The target is the ascorbate-specific PTS system EIIA component from Erysipelotrichaceae.

Target sequence: MNEIIRMNHILINQKANTWEEAIRLTGHPLVKSHAIDMEYVDNMVTSVKELGPYIVIMPHFALAHAAPGISVHQSEMSIATFPEGVCFDCDNDPVKVLICMACIDKTSHIDRLQKIANILMDETIIQRMCDCTSEQELYDIINTDGK

Starting minibinder sequence: DERETLKRIMRRLAKLFPKFNPEDVDEMNTEEEFREFFRAIHDPAPYGFEITLELMVLLGEIDEEDVELVREFI

Modelled complex:
């Protein structure tokens, strides 16, 4: 699979006042494309409410996810940039890049996580993503650097 | 030693999960205390716990043997 994140699942230069708003903004393209139901977005939000912002795994980067279930119809990811940052109230704040990951089963995420990790190996990647002026630029970064 | 490996992982997880303080990990010494720690993180969200460990491996923070050791306490 050469395409890691579809063009219609990419949002740049978003603003959110809260981490919950950020997750809902980022997850919405997956609902719109019918990859997931809104319940899956609710589940991602609930996970952070119950466990805290453990999804903010590196400085300025978060990977929102929830367990597979009937609310996931296709394994897909979405991404949004927040150049002004979103506070999750954690050491890695502010979050400037958020990925939502939805997987149809409990094993299909392994390949996706590898691709995300490859992208994150570039120490400049968060700034490069936030500097994008079009979704096409971010698409090219994600789908080329993740190989 | 396995105890020192587990405590290193526990301190890293304590930085991600705000209910835990890395200094509290320093005072844990028994298998029961380690089990209580890992289950407190794992049981509310088992899938999210697995994703977190897998990312730590992929990012080079721990290795697969460390993950297997952690799983013995769940």

Nothing here has been measured; every structure and every outcome is a computed prediction.

Q: In the binder's third helix, Glu54 hydrogen-bonds to the target's His109, and Leu58 rests against its Leu113, Gln114 and Ala117. Is E54A/L58M predicted to weaken binding?

A: Yes, greatly, so the starting design remains the template. Ala54 only grazes the target's Leu113, while Met58 trades Ala117 for Ile110. The binder's Tyr47 also lets go of the target's His109. Alanine cannot hydrogen-bond through its side chain, which may account for part of the loss.

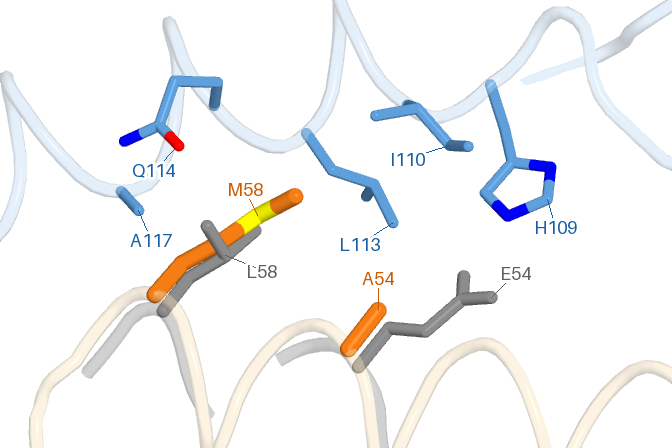
L58M and E54A near the target's His109, Leu113 and Ala117, with old side chains gray, new ones orange and target residues blue. Only one of the repeated predictions is pictured each time, with dashes for its possible hydrogen bonds; the text follows the consensus of the predictions, so the two can differ.

Q: The binder's Pro44, in the second helix, touches the target's Leu51, and its Leu55, in the third, meets the target's Ile57 and Leu113. Does P44E/L55I hurt or help predicted binding?

A: It hurts badly. Both new residues keep the same partners, although the binder's Tyr47 again loses the target's His109. The contacts offer no clear explanation for so large a drop.

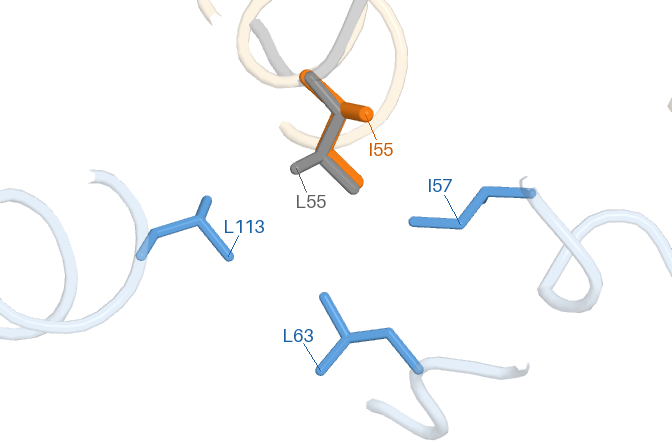
L55I with the target's Ile57, Leu63 and Leu113.

Q: The binder's loop residue Phe17 lies against the target's Leu51 and Tyr54. Pairing a substitution there with another at the His109-bonding Glu54 gives F17L/E54T: predicted gain, loss or wash?

A: A loss. Leu17 reaches only the target's Tyr54, and Thr54 touches its Leu113 instead of bonding to His109. The binder's Leu58 also slips off the target's Ala117. Both new side chains are probably too short for their predecessors' jobs.

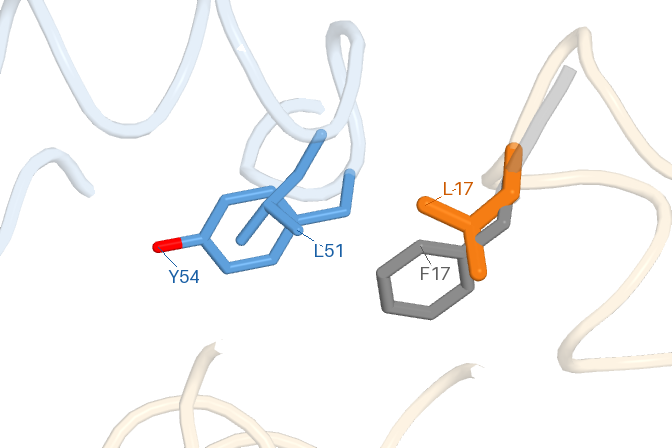
F17L with the target's Leu51 and Tyr54.

Q: The binder's loop residue Pro18 covers the target's Gly52 and Pro53, its helical Thr52 brushes the target's Tyr54, and its Glu54 holds the target's His109. Is modelled binding tighter or looser after P18T/T52M/E54I?

A: Much looser. Met52 gains contact with the target's Tyr54 and Ile57, but Thr18 and Ile54 only skim the surface, and the hydrogen bonds to His109 disappear. The added hydrophobic contact apparently cannot offset these losses.

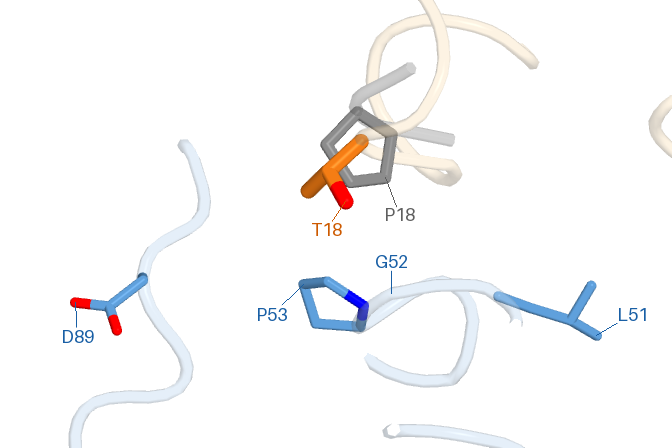
P18T with the target's Leu51, Gly52 and Pro53.

Q: The binder's Ile51, in the third helix, nestles among the target's His65, His109 and Leu113. Is F17L/I51S/E54D, which also alters the binder's contacts with Leu51 and His109, expected to weaken binding?

A: Yes, severely, and the variant cannot be placed reliably on the target. All three side chains shrink, and serine gives up a hydrophobic contact, so the interface may simply be underfilled.

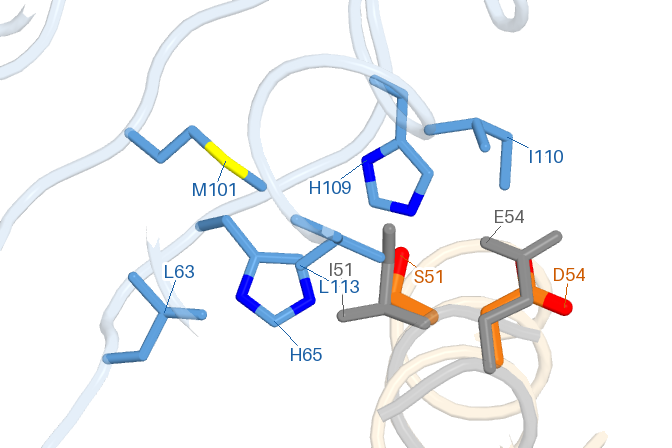
I51S and E54D with the target's His65, His109 and Leu113.

Q: The binder's Phe17 and Pro44 both touch the target's Leu51, while its Leu55 touches Ile57 and Leu113. Do the larger rings of F17W/P44F/L55F hurt or help predicted binding?

A: They hurt. Phe44 keeps the target's Leu51, but Trp17 loses it. Phe55 extends to the target's Met58, Ala117 and Leu120, while the binder's Ile51 loses Leu113 and picks up Met101, and its Tyr47 leaves His109. The added bulk may shift the third helix out of its seat.

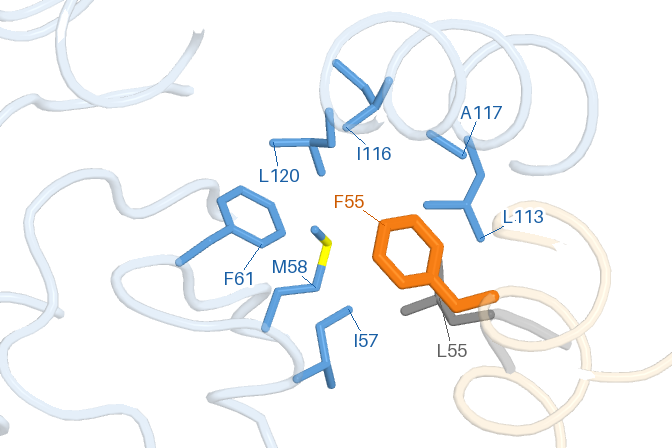
L55F with the target's Ile57, Met58, Leu113 and Leu120.

Q: The binder's Gly48, in the third helix, makes only glancing contact with the target's Tyr54 and His65, and its Glu64, in the fourth, has no stable partner on the target. Is G48E/E64Q a predicted gain, loss or wash?

A: A gain, and this variant becomes the template. Glu48 settles against the target's Leu51 and Tyr54, while Gln64 stays out of contact. Glutamate plausibly fills empty space and suits a helix better than glycine, though neither substitution is tested alone. The gain comes even though the binder's Pro44 leaves Leu51 and its Tyr47 stops hydrogen-bonding to His109.

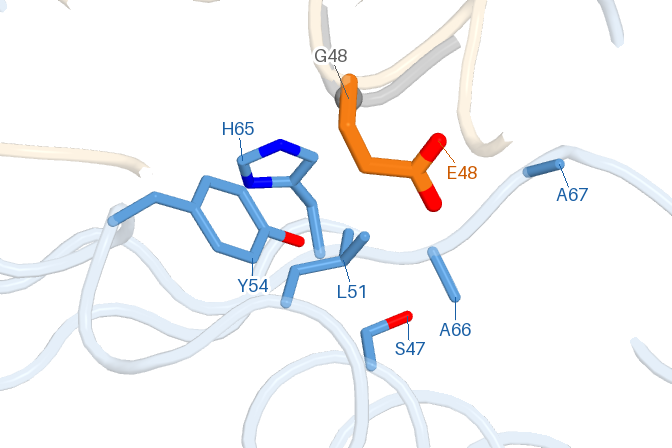
G48E with the target's Leu51, Tyr54 and His65.

Q: The template's Phe17 and Pro18 together cover the target's Leu51 through Tyr54. Is modelled binding tighter or looser after F17R/P18V?

A: Looser. Val18 preserves proline's contacts, and the binder's Tyr47 regains its bond to the target's His109, but Arg17 hardly reaches Leu51 and Tyr54. A flexible, charged side chain is probably a poor stand-in for phenylalanine on this hydrophobic patch.

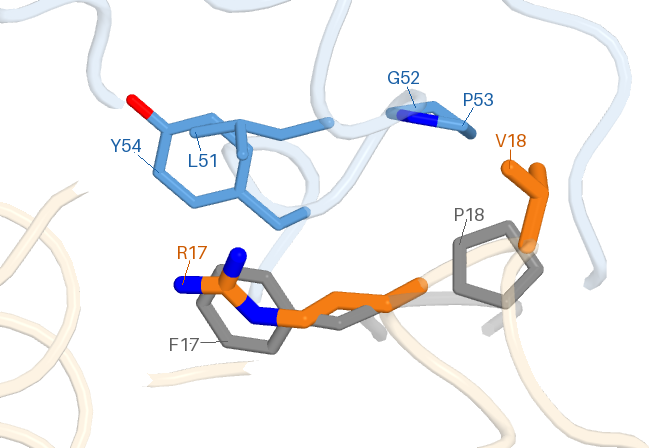
P18V and F17R with the target's Leu51, Gly52, Pro53 and Tyr54.

Q: The binder's Leu16, in the first helix, leans on the target's Tyr54 and shares a backbone hydrogen bond with it. The binder's Tyr47, in the third, spans the target's His65 through Pro68 and Lys106. Is L16T/Y47L predicted to weaken binding?

A: Yes, sharply. Thr16 still touches the target's Tyr54 but loses the hydrogen bond, and Leu47 retains only Ala67. Leucine likely cannot cover a surface that accommodates a broad aromatic ring.

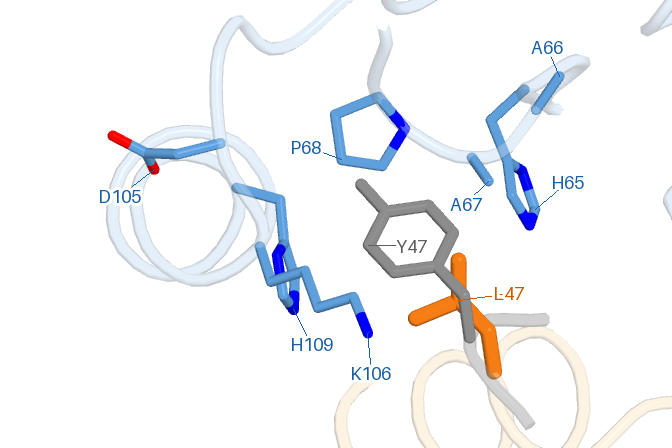
Y47L with the target's His65, Ala67, Pro68 and Lys106.

Q: The binder's Lys15 grazes the target's Asp91, and its Leu16 and Glu48 both meet the target's Tyr54, with Glu48 also on Leu51. Does K15I/L16P/E48A hurt or help predicted binding?

A: It hurts a great deal. Ile15 brushes the target's Asp91 and Asn92, Pro16 keeps leucine's interactions, and Ala48 loses Leu51. Proline may strain the first helix, and isoleucine removes a positive charge near an aspartate.

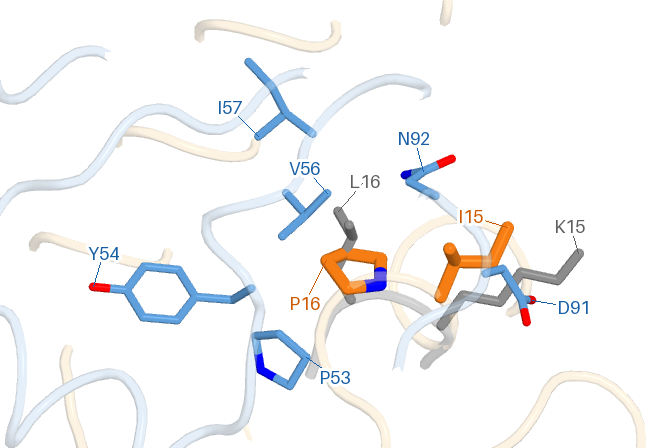
L16P and K15I with the target's Tyr54, Asp91 and Asn92.

Q: The binder's Arg12, in the first helix, hydrogen-bonds to the backbone of the target's Ile57. Its Leu16 holds the target's Tyr54, and its Glu54 holds His109. Is R12Q/L16G/E54R a predicted gain, loss or wash?

A: A heavy loss. Gln12 has no lasting contact, and Gly16 keeps only the backbone bond. Arg54 still bonds to the target's His109 and adds Ile110 and Leu113. The first helix's reduced grip is a likely cause, though the charge reversal may contribute.

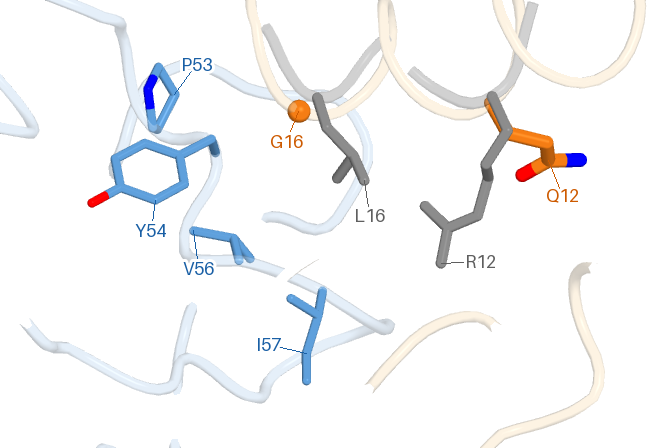
L16G and R12Q with the target's Tyr54 and Ile57.

Q: The binder's Leu16, Pro18 and Glu48 surround the target's stretch from Leu51 to Tyr54. Is modelled binding tighter or looser after L16Y/P18G/E48R?

A: Far looser, with no dependable binding arrangement. Tyrosine and arginine might crowd the target's Tyr54 while glycine loosens the binder's loop, but this is conjecture.

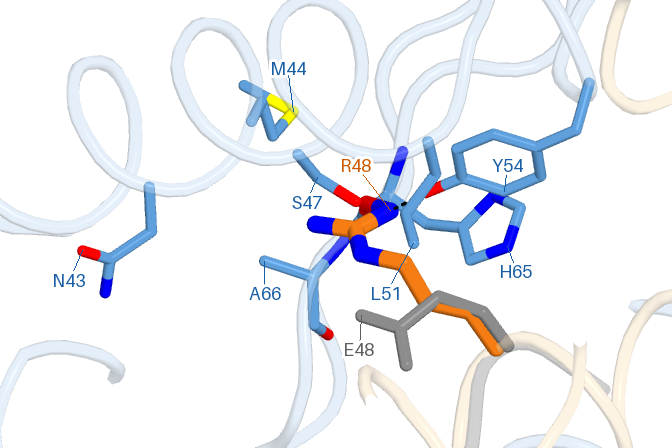
E48R with the target's Ser47, Leu51 and Tyr54.

Q: The binder's Leu59, in the third helix, contacts the target's Met58, Ala117 and Leu120, and its Phe17 bridges the target's Leu51 and Tyr54. Is F17L/L59M expected to weaken binding?

A: Yes, by a wide margin. Met59 keeps only the target's Met58, Leu17 again misses Leu51, and the binder's Leu16 loses its hold on Tyr54. These conservative swaps seem to loosen two separate hydrophobic patches.

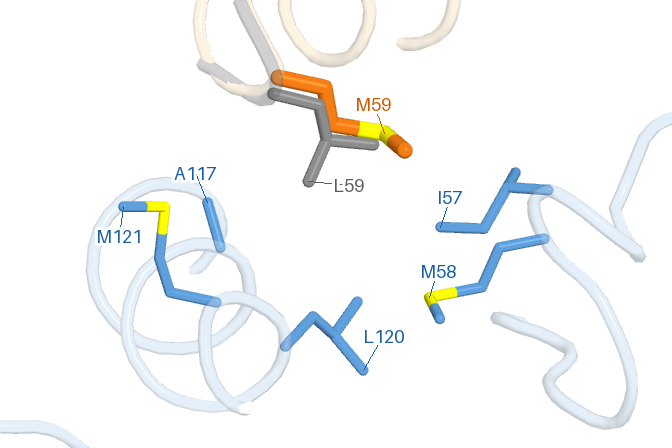
L59M with the target's Met58, Ala117 and Leu120.

Q: Along the binder's third helix, Tyr47 covers the target's His65 loop, Glu48 meets its Leu51 and Tyr54, and Leu55 meets its Ile57 and Leu113. Does Y47L/E48Y/L55F hurt or help predicted binding?

A: It hurts greatly, and the binder's placement becomes uncertain. Removing one ring and adding two probably spoils the helix's fit. Y47L and L55F have each already appeared in a variant predicted to bind less well.

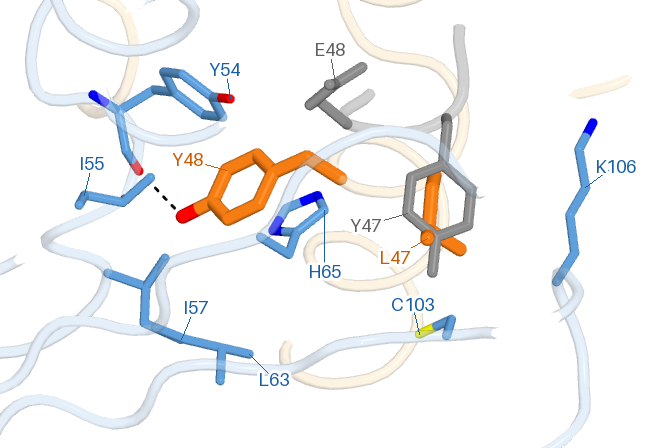
Y47L and E48Y with the target's Tyr54, His65 and Lys106.

Q: The template's Glu48 lies against the target's Leu51 and Tyr54, and its Glu54 bonds to the target's His109. Is E48V/E54N a predicted gain, loss or wash?

A: A large loss, leaving no trustworthy model of the complex. Both replacements are shorter, uncharged and less suited to a helix than glutamate, and any of these differences could matter.

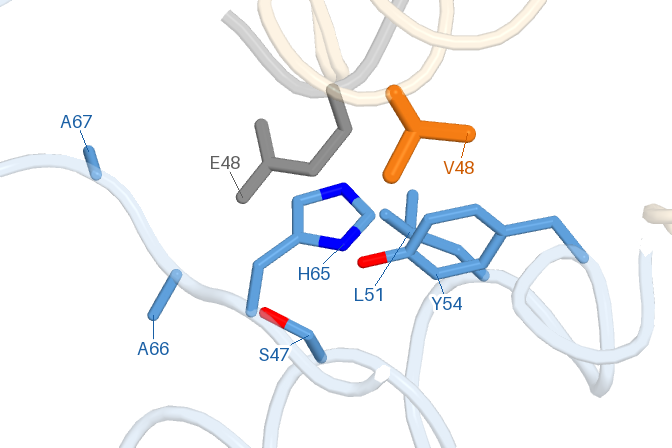
E48V with the target's Leu51, Tyr54 and His65, the variant overlaid on the template's pose.

Q: The binder's Pro18 sits on the target's Gly52 and Pro53, while its loop residue Phe20 and helical Pro44 have no persistent target contact in the template. Is modelled binding tighter or looser after P18S/F20V/P44K?

A: Tighter, and this variant becomes the template. The binder's Ser18 and Lys19 form backbone hydrogen bonds with the target's Leu51, and its Lys19, Val20 and Lys44 gather against that leucine. The loop appears to reshape. Removing proline frees a backbone NH, but that is unlikely to be the whole story, since threonine, valine and glycine at this position all appear in losing variants.

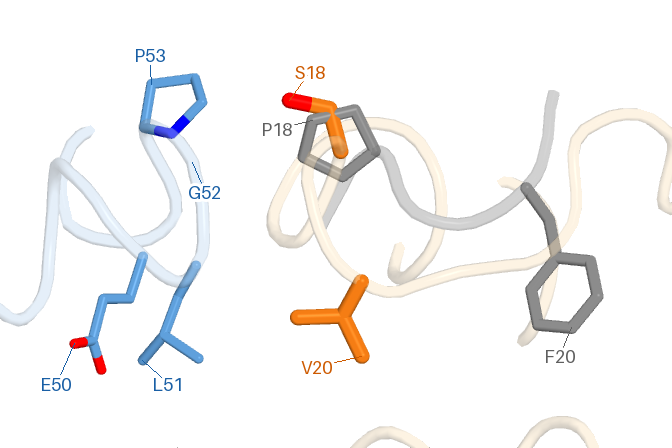
P18S and F20V with the target's Glu50, Leu51, Gly52 and Pro53.

The best design overall carries P18S/F20V/P44K/G48E/E64Q. It is predicted to bind far better than the starting design, with a confidently modelled interface.

Final sequence: DERETLKRIMRRLAKLFSKVNPEDVDEMNTEEEFREFFRAIHDKAPYEFEITLELMVLLGEIDQEDVELVREFI

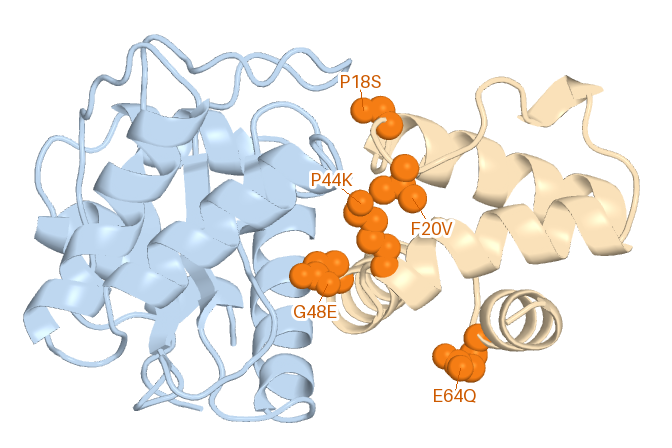
The whole final complex, with the target pale blue, the binder pale orange and side chains that differ from the start as orange spheres.

The predictions favor a binder that encloses the target's Leu51 and Tyr54. The binder's Leu16 and Phe17 supply hydrophobic cover, Glu48 adds a long side chain, Val20 and Lys44 flank the leucine, and positions 16, 18 and 19 provide backbone hydrogen bonds. Nearby, its Arg12 reaches the backbone of the target's Ile57, and its Lys15 forms a salt bridge with the target's Asp91.

Along the binder's third helix, they favor an aromatic Tyr47 over the target's His65 loop and Glu54 bonded to the target's His109. Aliphatic Ile51, Leu55, Leu58 and Leu59 fit the largely hydrophobic surface running through the target's Ile57, Met58, Leu113, Ala117 and Leu120.

Because substitutions always come in groups, these preferences remain inferences. The predictions argue against replacing the binder's Leu16, Phe17, Tyr47, Glu48 or Glu54, and against adding bulk at position 55. Both predicted gains come from variants that bring previously little-used positions against the target's Leu51 while keeping those anchors.